The starting design is a 94-residue minibinder that lays its second and third helices against a mostly helical face of its target, the plasmid stabilization system protein ParE from Eubacteriales.

Target sequence: MKYKIQHTLEAEEDLFQLAYYMIKEFQNSGAAEYFLNCYYQKAESLETFPFGYRGVSFEYRGYEIRLKPYDTYNIFFVVDTETQTVTILRVLKDRQDWAAILFEDDEYHFK

Starting design: RNKLRELLELLLRGDDDNMYDNQHFIMKKFQELLKLLAKHHHSDPPSGPDDDDDDDDEKEEILEELELLMEIFLLFRRLRRKLRKKRKRRKRKQ

Predicted structure:
């Protein structure tokens, strides 16, 4: 059984900002392409066993927020078993204060 | 190309209808252009002094479209942040 993967607007903004930084500050569009390509491959792995990743101490609308590490980043997502959908909420750097960010977030935009 | 012009006009009006689908389209197009650009950079060794005209023109077009997409995405981000701040201020005053 495979879960549908979707990204919030907030998660897409995170990905864009990371790639944009590589292009504009490091003049390295190749690194940006590599980052996005690898990211989507890692995100697709959530299709099969999303519950294999641990929850963090936060919820979104009653759903436990779970974390998948990827390189120096963390993919934060929730799982809806009734719709069989994984919704990726944010993609944040490991050294970012993601706990403070997740604590303040109260609204995500997705279909 | 016509889709990008429509998106720019939506942003200039400050309209956030279909914001999810429009941002998603821009992000997908952004990734596509980066893949095309990487292909021109990594997999196309110089073949001779007379061979540069067609590759350089295509690469230039890709770079121009990429810059436009990045500018449009930054405008979407500004609009979303402005609308969020406006909603938060109104909520707190009530």
């Amino acid at each position: 059984m495979k879960y549908k993967i979707q990204h919030t607007l907030e998660a897409e903004e995170d990905l864009f900002q990371l790639a944009y930084y590589m292009i504009k500050e490091f003049q390295n569009s190749g690194a940006a392409e590599y980052f996005l390509n690898c990211y989507y491959q890692k995100a697709e792995s959530l299709e099969t066993f999303p519950f294999g990743y641990r929850g963090v101490s936060f919820e979104y609308r009653g759903y436990e927020i779970r974390l998948k590490p990827y390189d120096t980043y963390n993919i934060f997502f929730v799982v809806d078993t009734e719709t069989q959908t994984v919704t990726i909420l944010r993609v944040l750097k490991d050294r970012q204060d993601w706990a403070a960010i997740l604590f303040e977030d109260d609204e995500y935009h997705f279909k | 190309r016509n889709k990008l012009r429509e998106l720019l006009e939506l942003l200039l009006r400050g309209d956030d209808d279909n914001m999810y689908d429009n941002q998603h389209f821009i992000m997908k197009k952004f990734q596509e252009l980066l893949k095309l650009l990487a292909k021109h950079h990594h997999s196309d060794p110089p073949s001779g002094p007379d061979d540069d005209d067609d590759d350089d023109d295509e690469k230039e077009e890709i770079l121009e479209e990429l810059e436009l997409l990045m500018e449009i995405f930054l405008l979407f981000r500004r609009l979303r942040r402005k609308l969020r701040k406006k909603r938060k201020r109104r909520k707190r005053k009530q």

In the middle of the interface, binder Met27, Phe30, Met70, Phe73 and Leu74 gather around target Phe16. Toward the edges, charged binder residues pair with target Glu10, Glu13, Lys24 and Lys111. All structures and binding outcomes here are computed predictions, not measurements.

## Mutant 1: Glu67→Gln

Binder Glu67, on helix 3, forms a salt bridge with target Lys24. Predicted affinity with Glu67→Gln declines from the running best, here the starting design, so the swap is dropped.

Glutamine finds no lasting partner, and binder Met27 loses contact with target Glu12. Since the two side chains are similar in size, the missing negative charge is the likely cause.

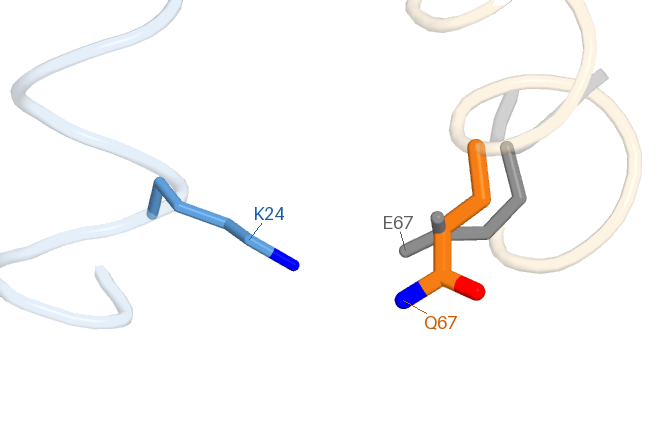
Glu67→Gln beside target Lys24, with the old side chain in gray, the new one in orange and the target in blue. Each close-up shows one of several predicted models, with close polar atoms joined by dashes; the text goes by what most predictions agree on, which may be fewer bonds.

## Mutant 2: Phe30→Leu

Binder Phe30, on helix 2, rests against target Phe16, Ala19, Ile23 and Leu36. Modelled against the target, Phe30→Leu is an improvement on the running best and is carried forward.

Leucine touches only target Phe16 and Leu36. Nearby, binder Gln23 trades its hydrogen bonds for packing against target Glu12 and Glu13, and binder His24 gains a backbone hydrogen bond with that same Glu12. A compact, branched side chain may let the helix settle better, even though it reaches less of the target.

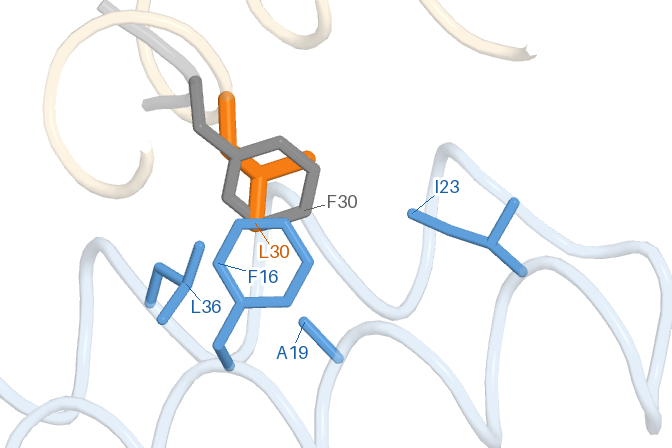
Phe30→Leu among target Phe16, Ala19, Ile23 and Leu36.

## Mutant 3: Leu34→His

One turn along helix 2, binder Leu34 meets target Ile23, Ser29, Ala32 and Glu33. Engineered into the running best, Leu34→His is predicted to loosen binding greatly, and leucine stays.

The mutant cannot be placed reliably on the target, so there are no new contacts to read. A rigid, polar ring plausibly fits badly in a spot that accommodates leucine's hydrocarbon tip.

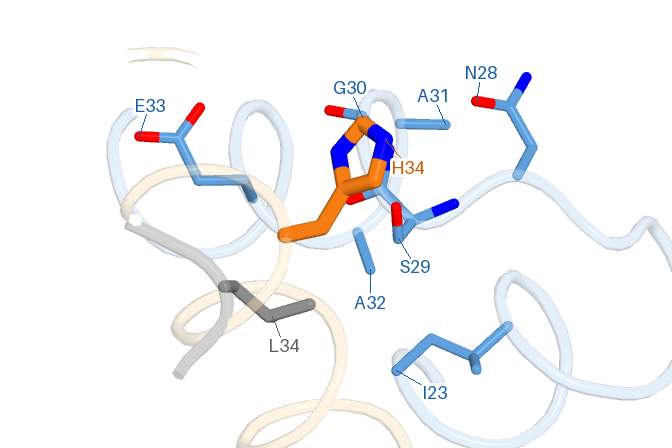
Leu34→His laid onto the earlier design's pose, with target Ile23 and the stretch from Asn28 to Glu33.

## Mutant 4: Leu30→Met

Binder Leu30 sits against target Phe16 and Leu36. Predicted affinity with Leu30→Met falls far below the running best, and the swap is discarded.

Methionine keeps target Phe16 and reaches Ala19 but gives up Leu36. Binder Leu69 also loses target Phe16, and binder Gln23 and His24 lose interactions with target Glu12. Both side chains are hydrophobic, so shape is the probable difference: a flexible, unbranched chain may seat the helix less well.

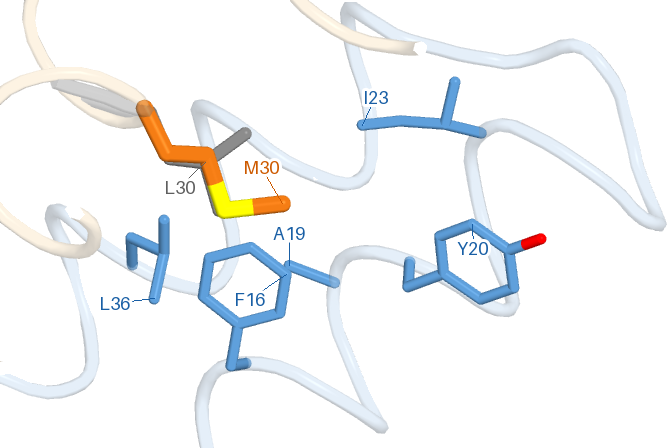
Leu30→Met with target Phe16, Ala19, Tyr20, Ile23 and Leu36.

## Mutant 5: Phe73→Thr

Binder Phe73, on helix 3, spreads across target Glu13, Phe16, Gln17 and Tyr20. Against the target, Phe73→Thr is computed to be a large regression from the running best and is left behind.

Threonine reaches only target Glu13, and new contacts from binder Leu37, Met70 and Arg77 do not compensate. The small polar side chain probably leaves bare much of the surface that the broad ring covers.

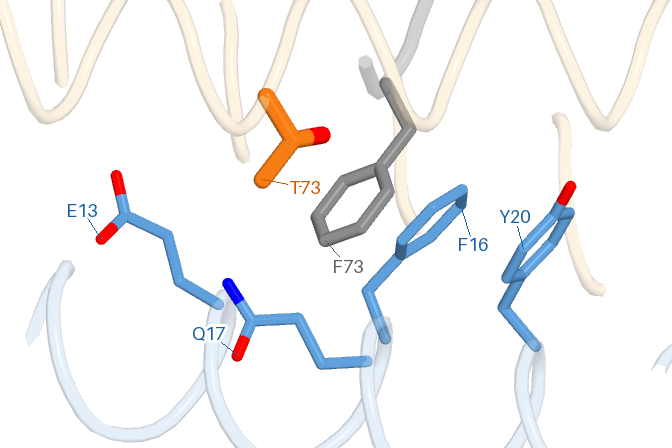
Phe73→Thr facing target Glu13, Phe16, Gln17 and Tyr20.

## Mutant 6: Arg80→Tyr

Binder Arg80, farther along helix 3, leans on target Leu9 and forms salt bridges with target Glu10 and Glu13. Built into the running best, Arg80→Tyr roughly preserves predicted binding, which is not enough to carry it forward.

Tyrosine lies against target Leu9, Glu10 and His109 and hydrogen-bonds to that Glu10. These interactions may repay the loss of the salt bridges.

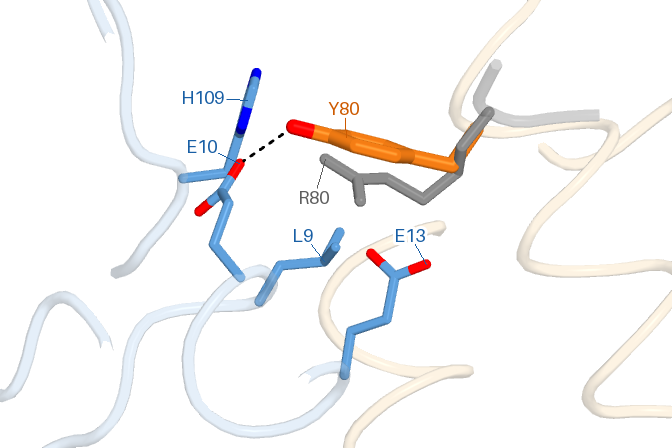
Arg80→Tyr near target Leu9, Glu10, Glu13 and His109.

## Mutant 7: Leu34→Val

This swap shortens binder Leu34, which contacts target Ile23, Ser29, Ala32 and Glu33. Expected affinity with Leu34→Val drops steeply from the running best, so leucine remains.

Valine holds target Ala32 and Glu33 but misses Ile23 and Ser29. Binder Leu37 picks up those two, while contacts around binder Gln23 and His24 rearrange. Valine seems too short to span the site, and its branching near the backbone also suits a helix less well.

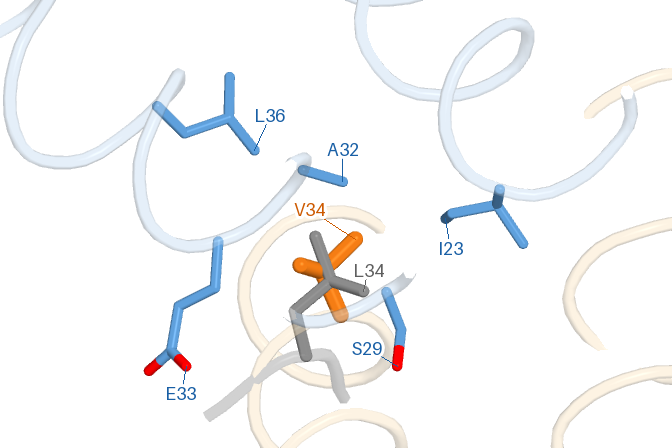
Leu34→Val with target Ile23, Ser29, Ala32, Glu33 and Leu36.

## Mutant 8: Gln23→Met

Binder Gln23, on helix 2, lies along target Leu9, Glu12 and Glu13, with no hydrogen bond to them in the running best. Modelled against the target, Gln23→Met is an improvement and joins Leu30 in the new running best.

Methionine keeps those neighbours and adds target Phe16. Binder Met27 regains target Leu36, and binder Phe76 and Arg80 now press on target Glu13, although binder Tyr20 and His24 lose backbone hydrogen bonds and binder Leu34 loses target Ile23. The likely benefit is exchanging an underused polar amide for a nonpolar chain that extends the hydrophobic core.

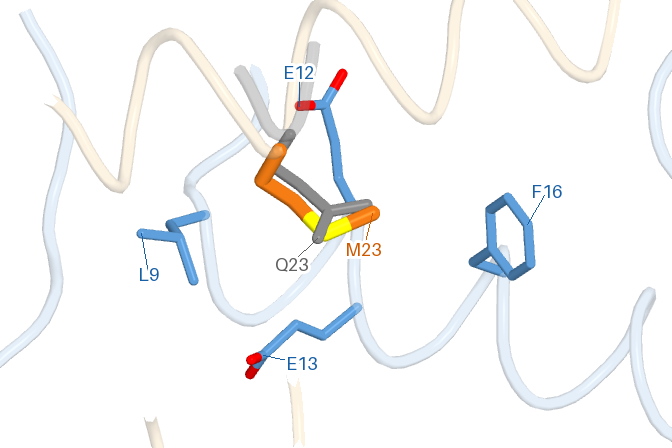
Gln23→Met alongside target Leu9, Glu12, Glu13 and Phe16.

## Mutant 9: Tyr20→Ala

The binder's own Tyr20, on helix 2, touches target Leu9 and the target's tail at His109, Phe110 and Lys111. Introduced into the running best, Tyr20→Ala leaves predicted binding about the same and is not adopted.

Alanine still meets target Leu9 and Phe110. Removing a whole ring costs little, perhaps because contacts with a terminal loop contribute less than their extent suggests.

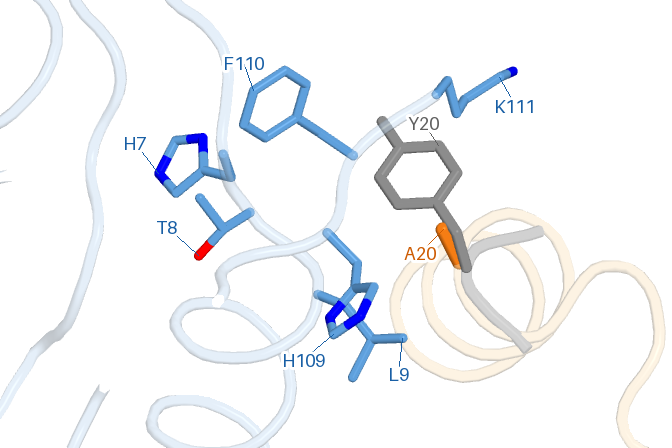
Binder Tyr20→Ala with target His7 to Leu9 and His109 to Lys111.

## Mutant 10: Phe73→Met

In the current running best, binder Phe73 covers target Phe16 and Gln17. Computed affinity with Phe73→Met declines, and the ring is retained.

Methionine touches target Glu13 and Phe16 but not Gln17. Binder Met70 and Leu74 also lose target Ile23 and Tyr20, respectively. A flexible chain of similar bulk apparently replaces a flat ring only in part.

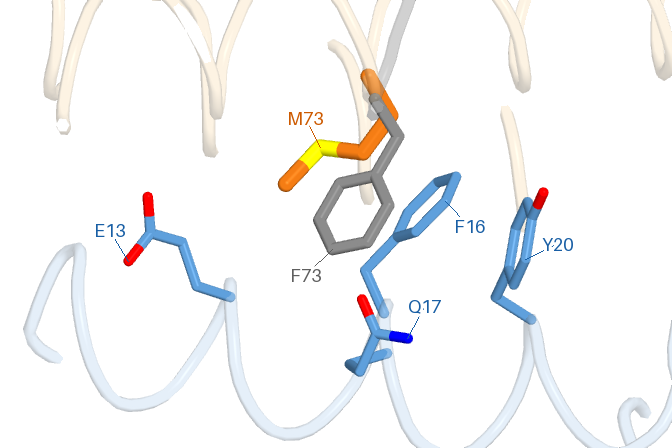
Phe73→Met against target Glu13, Phe16, Gln17 and Tyr20.

## Mutant 11: Phe73→Ile

Here a branched side chain replaces binder Phe73 over target Phe16 and Gln17. For binding to the target, Phe73→Ile is a large predicted regression from the running best and is discarded.

Isoleucine contacts target Glu13 and Phe16, while on helix 2 binder Met23 loses target Phe16 and binder Met27 loses target Leu15. Threonine, methionine and isoleucine all miss target Gln17, which suggests that the ring's reach matters. The two shorter residues, both branched near the backbone, suffer the larger losses.

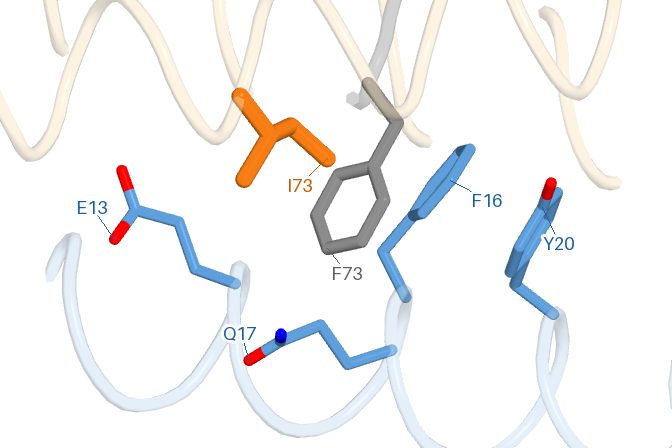
Phe73→Ile with target Glu13, Phe16, Gln17 and Tyr20.

## Mutant 12: Leu74→Asp

Binder Leu74, on helix 3, now touches only target Tyr20. Engineered into the running best, Leu74→Asp is expected to preserve binding, and the running best stays as it is.

Aspartate remains against target Tyr20 and adds a hydrogen bond to it. The position is probably exposed enough for a charge to stay hydrated, even directly beside the demanding binder Phe73.

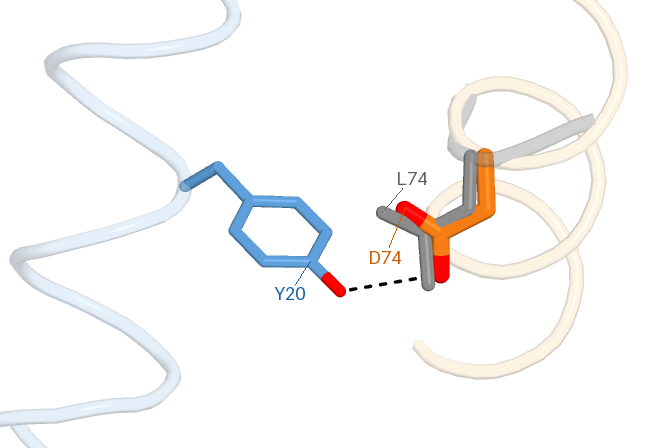
Leu74→Asp beside target Tyr20.

## Mutant 13: Leu37→Val

Binder Leu37, on helix 2, only grazes target Ser29. Predicted affinity with Leu37→Val shows no real departure from the running best, so the swap is not kept.

Valine brushes the same serine just as lightly. The substitution that is so costly at binder position 34 is harmless here, presumably because there is little packing to lose.

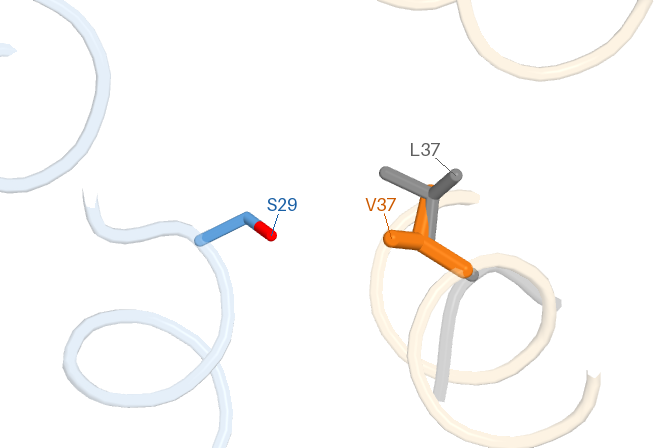
Leu37→Val near target Ser29.

## Mutant 14: Arg80→Tyr

With binder Met23 in place, binder Arg80 rests on target Leu9 and Glu13 and pairs its charge with target Glu10 and Glu13. Modelled in this setting, Arg80→Tyr brings essentially no change from the running best, and arginine stays.

Tyrosine contacts target Leu9 and Glu10, hydrogen-bonding to the latter. Binder Arg84 gains a salt bridge to target Asp105 as binder Arg87 loses one to target Asp106. Gains and losses again appear to cancel.

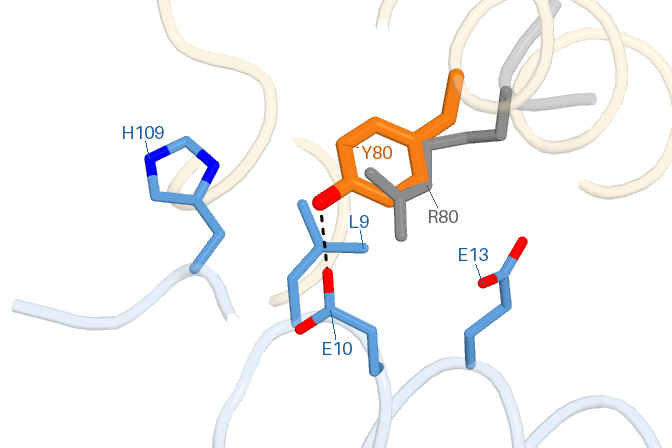
Arg80→Tyr with target Leu9, Glu10, Glu13 and His109.

## Mutant 15: Arg80→Phe

This swap puts a wholly nonpolar side chain where binder Arg80 meets target Leu9, Glu10 and Glu13. Placed in the running best, Arg80→Phe holds predicted binding about level and is not carried forward.

Phenylalanine lies against target Leu9, Glu10 and His109 with neither salt bridge nor hydrogen bond. Tyrosine's hydroxyl therefore looks dispensable, and ring packing may be enough to offset the lost charge.

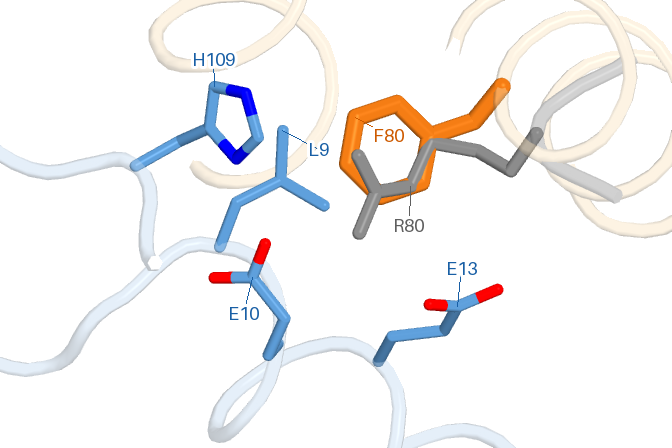
Arg80→Phe among target Leu9, Glu10, Glu13 and His109.

## Mutant 16: Arg87→His

Binder Arg87, late in helix 3, forms salt bridges with target Asp106 and Glu107. Computed affinity with Arg87→His stays close to the running best, which keeps its arginine.

Histidine makes only glancing contact with either acid. Salt bridges to a loop at the rim probably add little, since water competes for the charges.

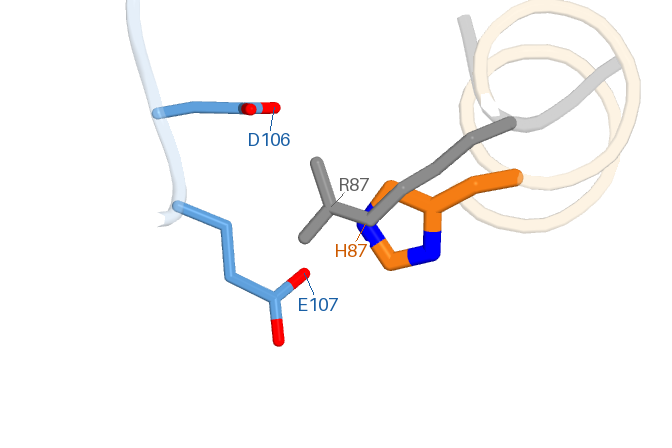
Arg87→His near target Asp106 and Glu107.

## What this target wants

The best design overall carries Gln23→Met/Phe30→Leu. It is predicted to bind far better than the starting design, with a confidently modelled interface.

Final design: RNKLRELLELLLRGDDDNMYDNMHFIMKKLQELLKLLAKHHHSDPPSGPDDDDDDDDEKEEILEELELLMEIFLLFRRLRRKLRKKRKRRKRKQ

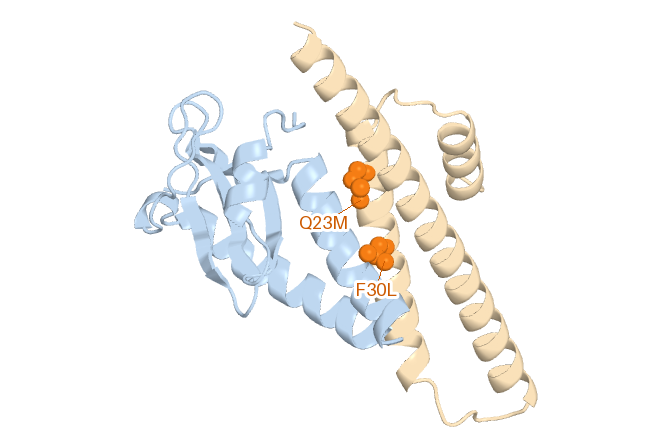
The whole final complex, with the target in pale blue, the binder in pale orange and the changed side chains, binder Met23 and Leu30, as orange spheres.

The predictions favor a closely fitted hydrophobic surface around target Phe16, extending toward target Ala32 and Leu36. On the binder, that means a long nonpolar methionine at 23, leucines at 30 and 34, and a phenylalanine ring at 73, supported by a negative charge at 67 opposite target Lys24. Binder positions 20, 37, 74, 80 and 87 accept the individual swaps tried, without a predicted gain.

The predictions argue against neutralizing binder position 67, putting a polar or shorter residue at 34, and removing the ring at 73. They also warn against treating hydrophobic residues as interchangeable: at binder position 30, leucine is favored over both phenylalanine and methionine, so the shape of a side chain appears to count for more than its size.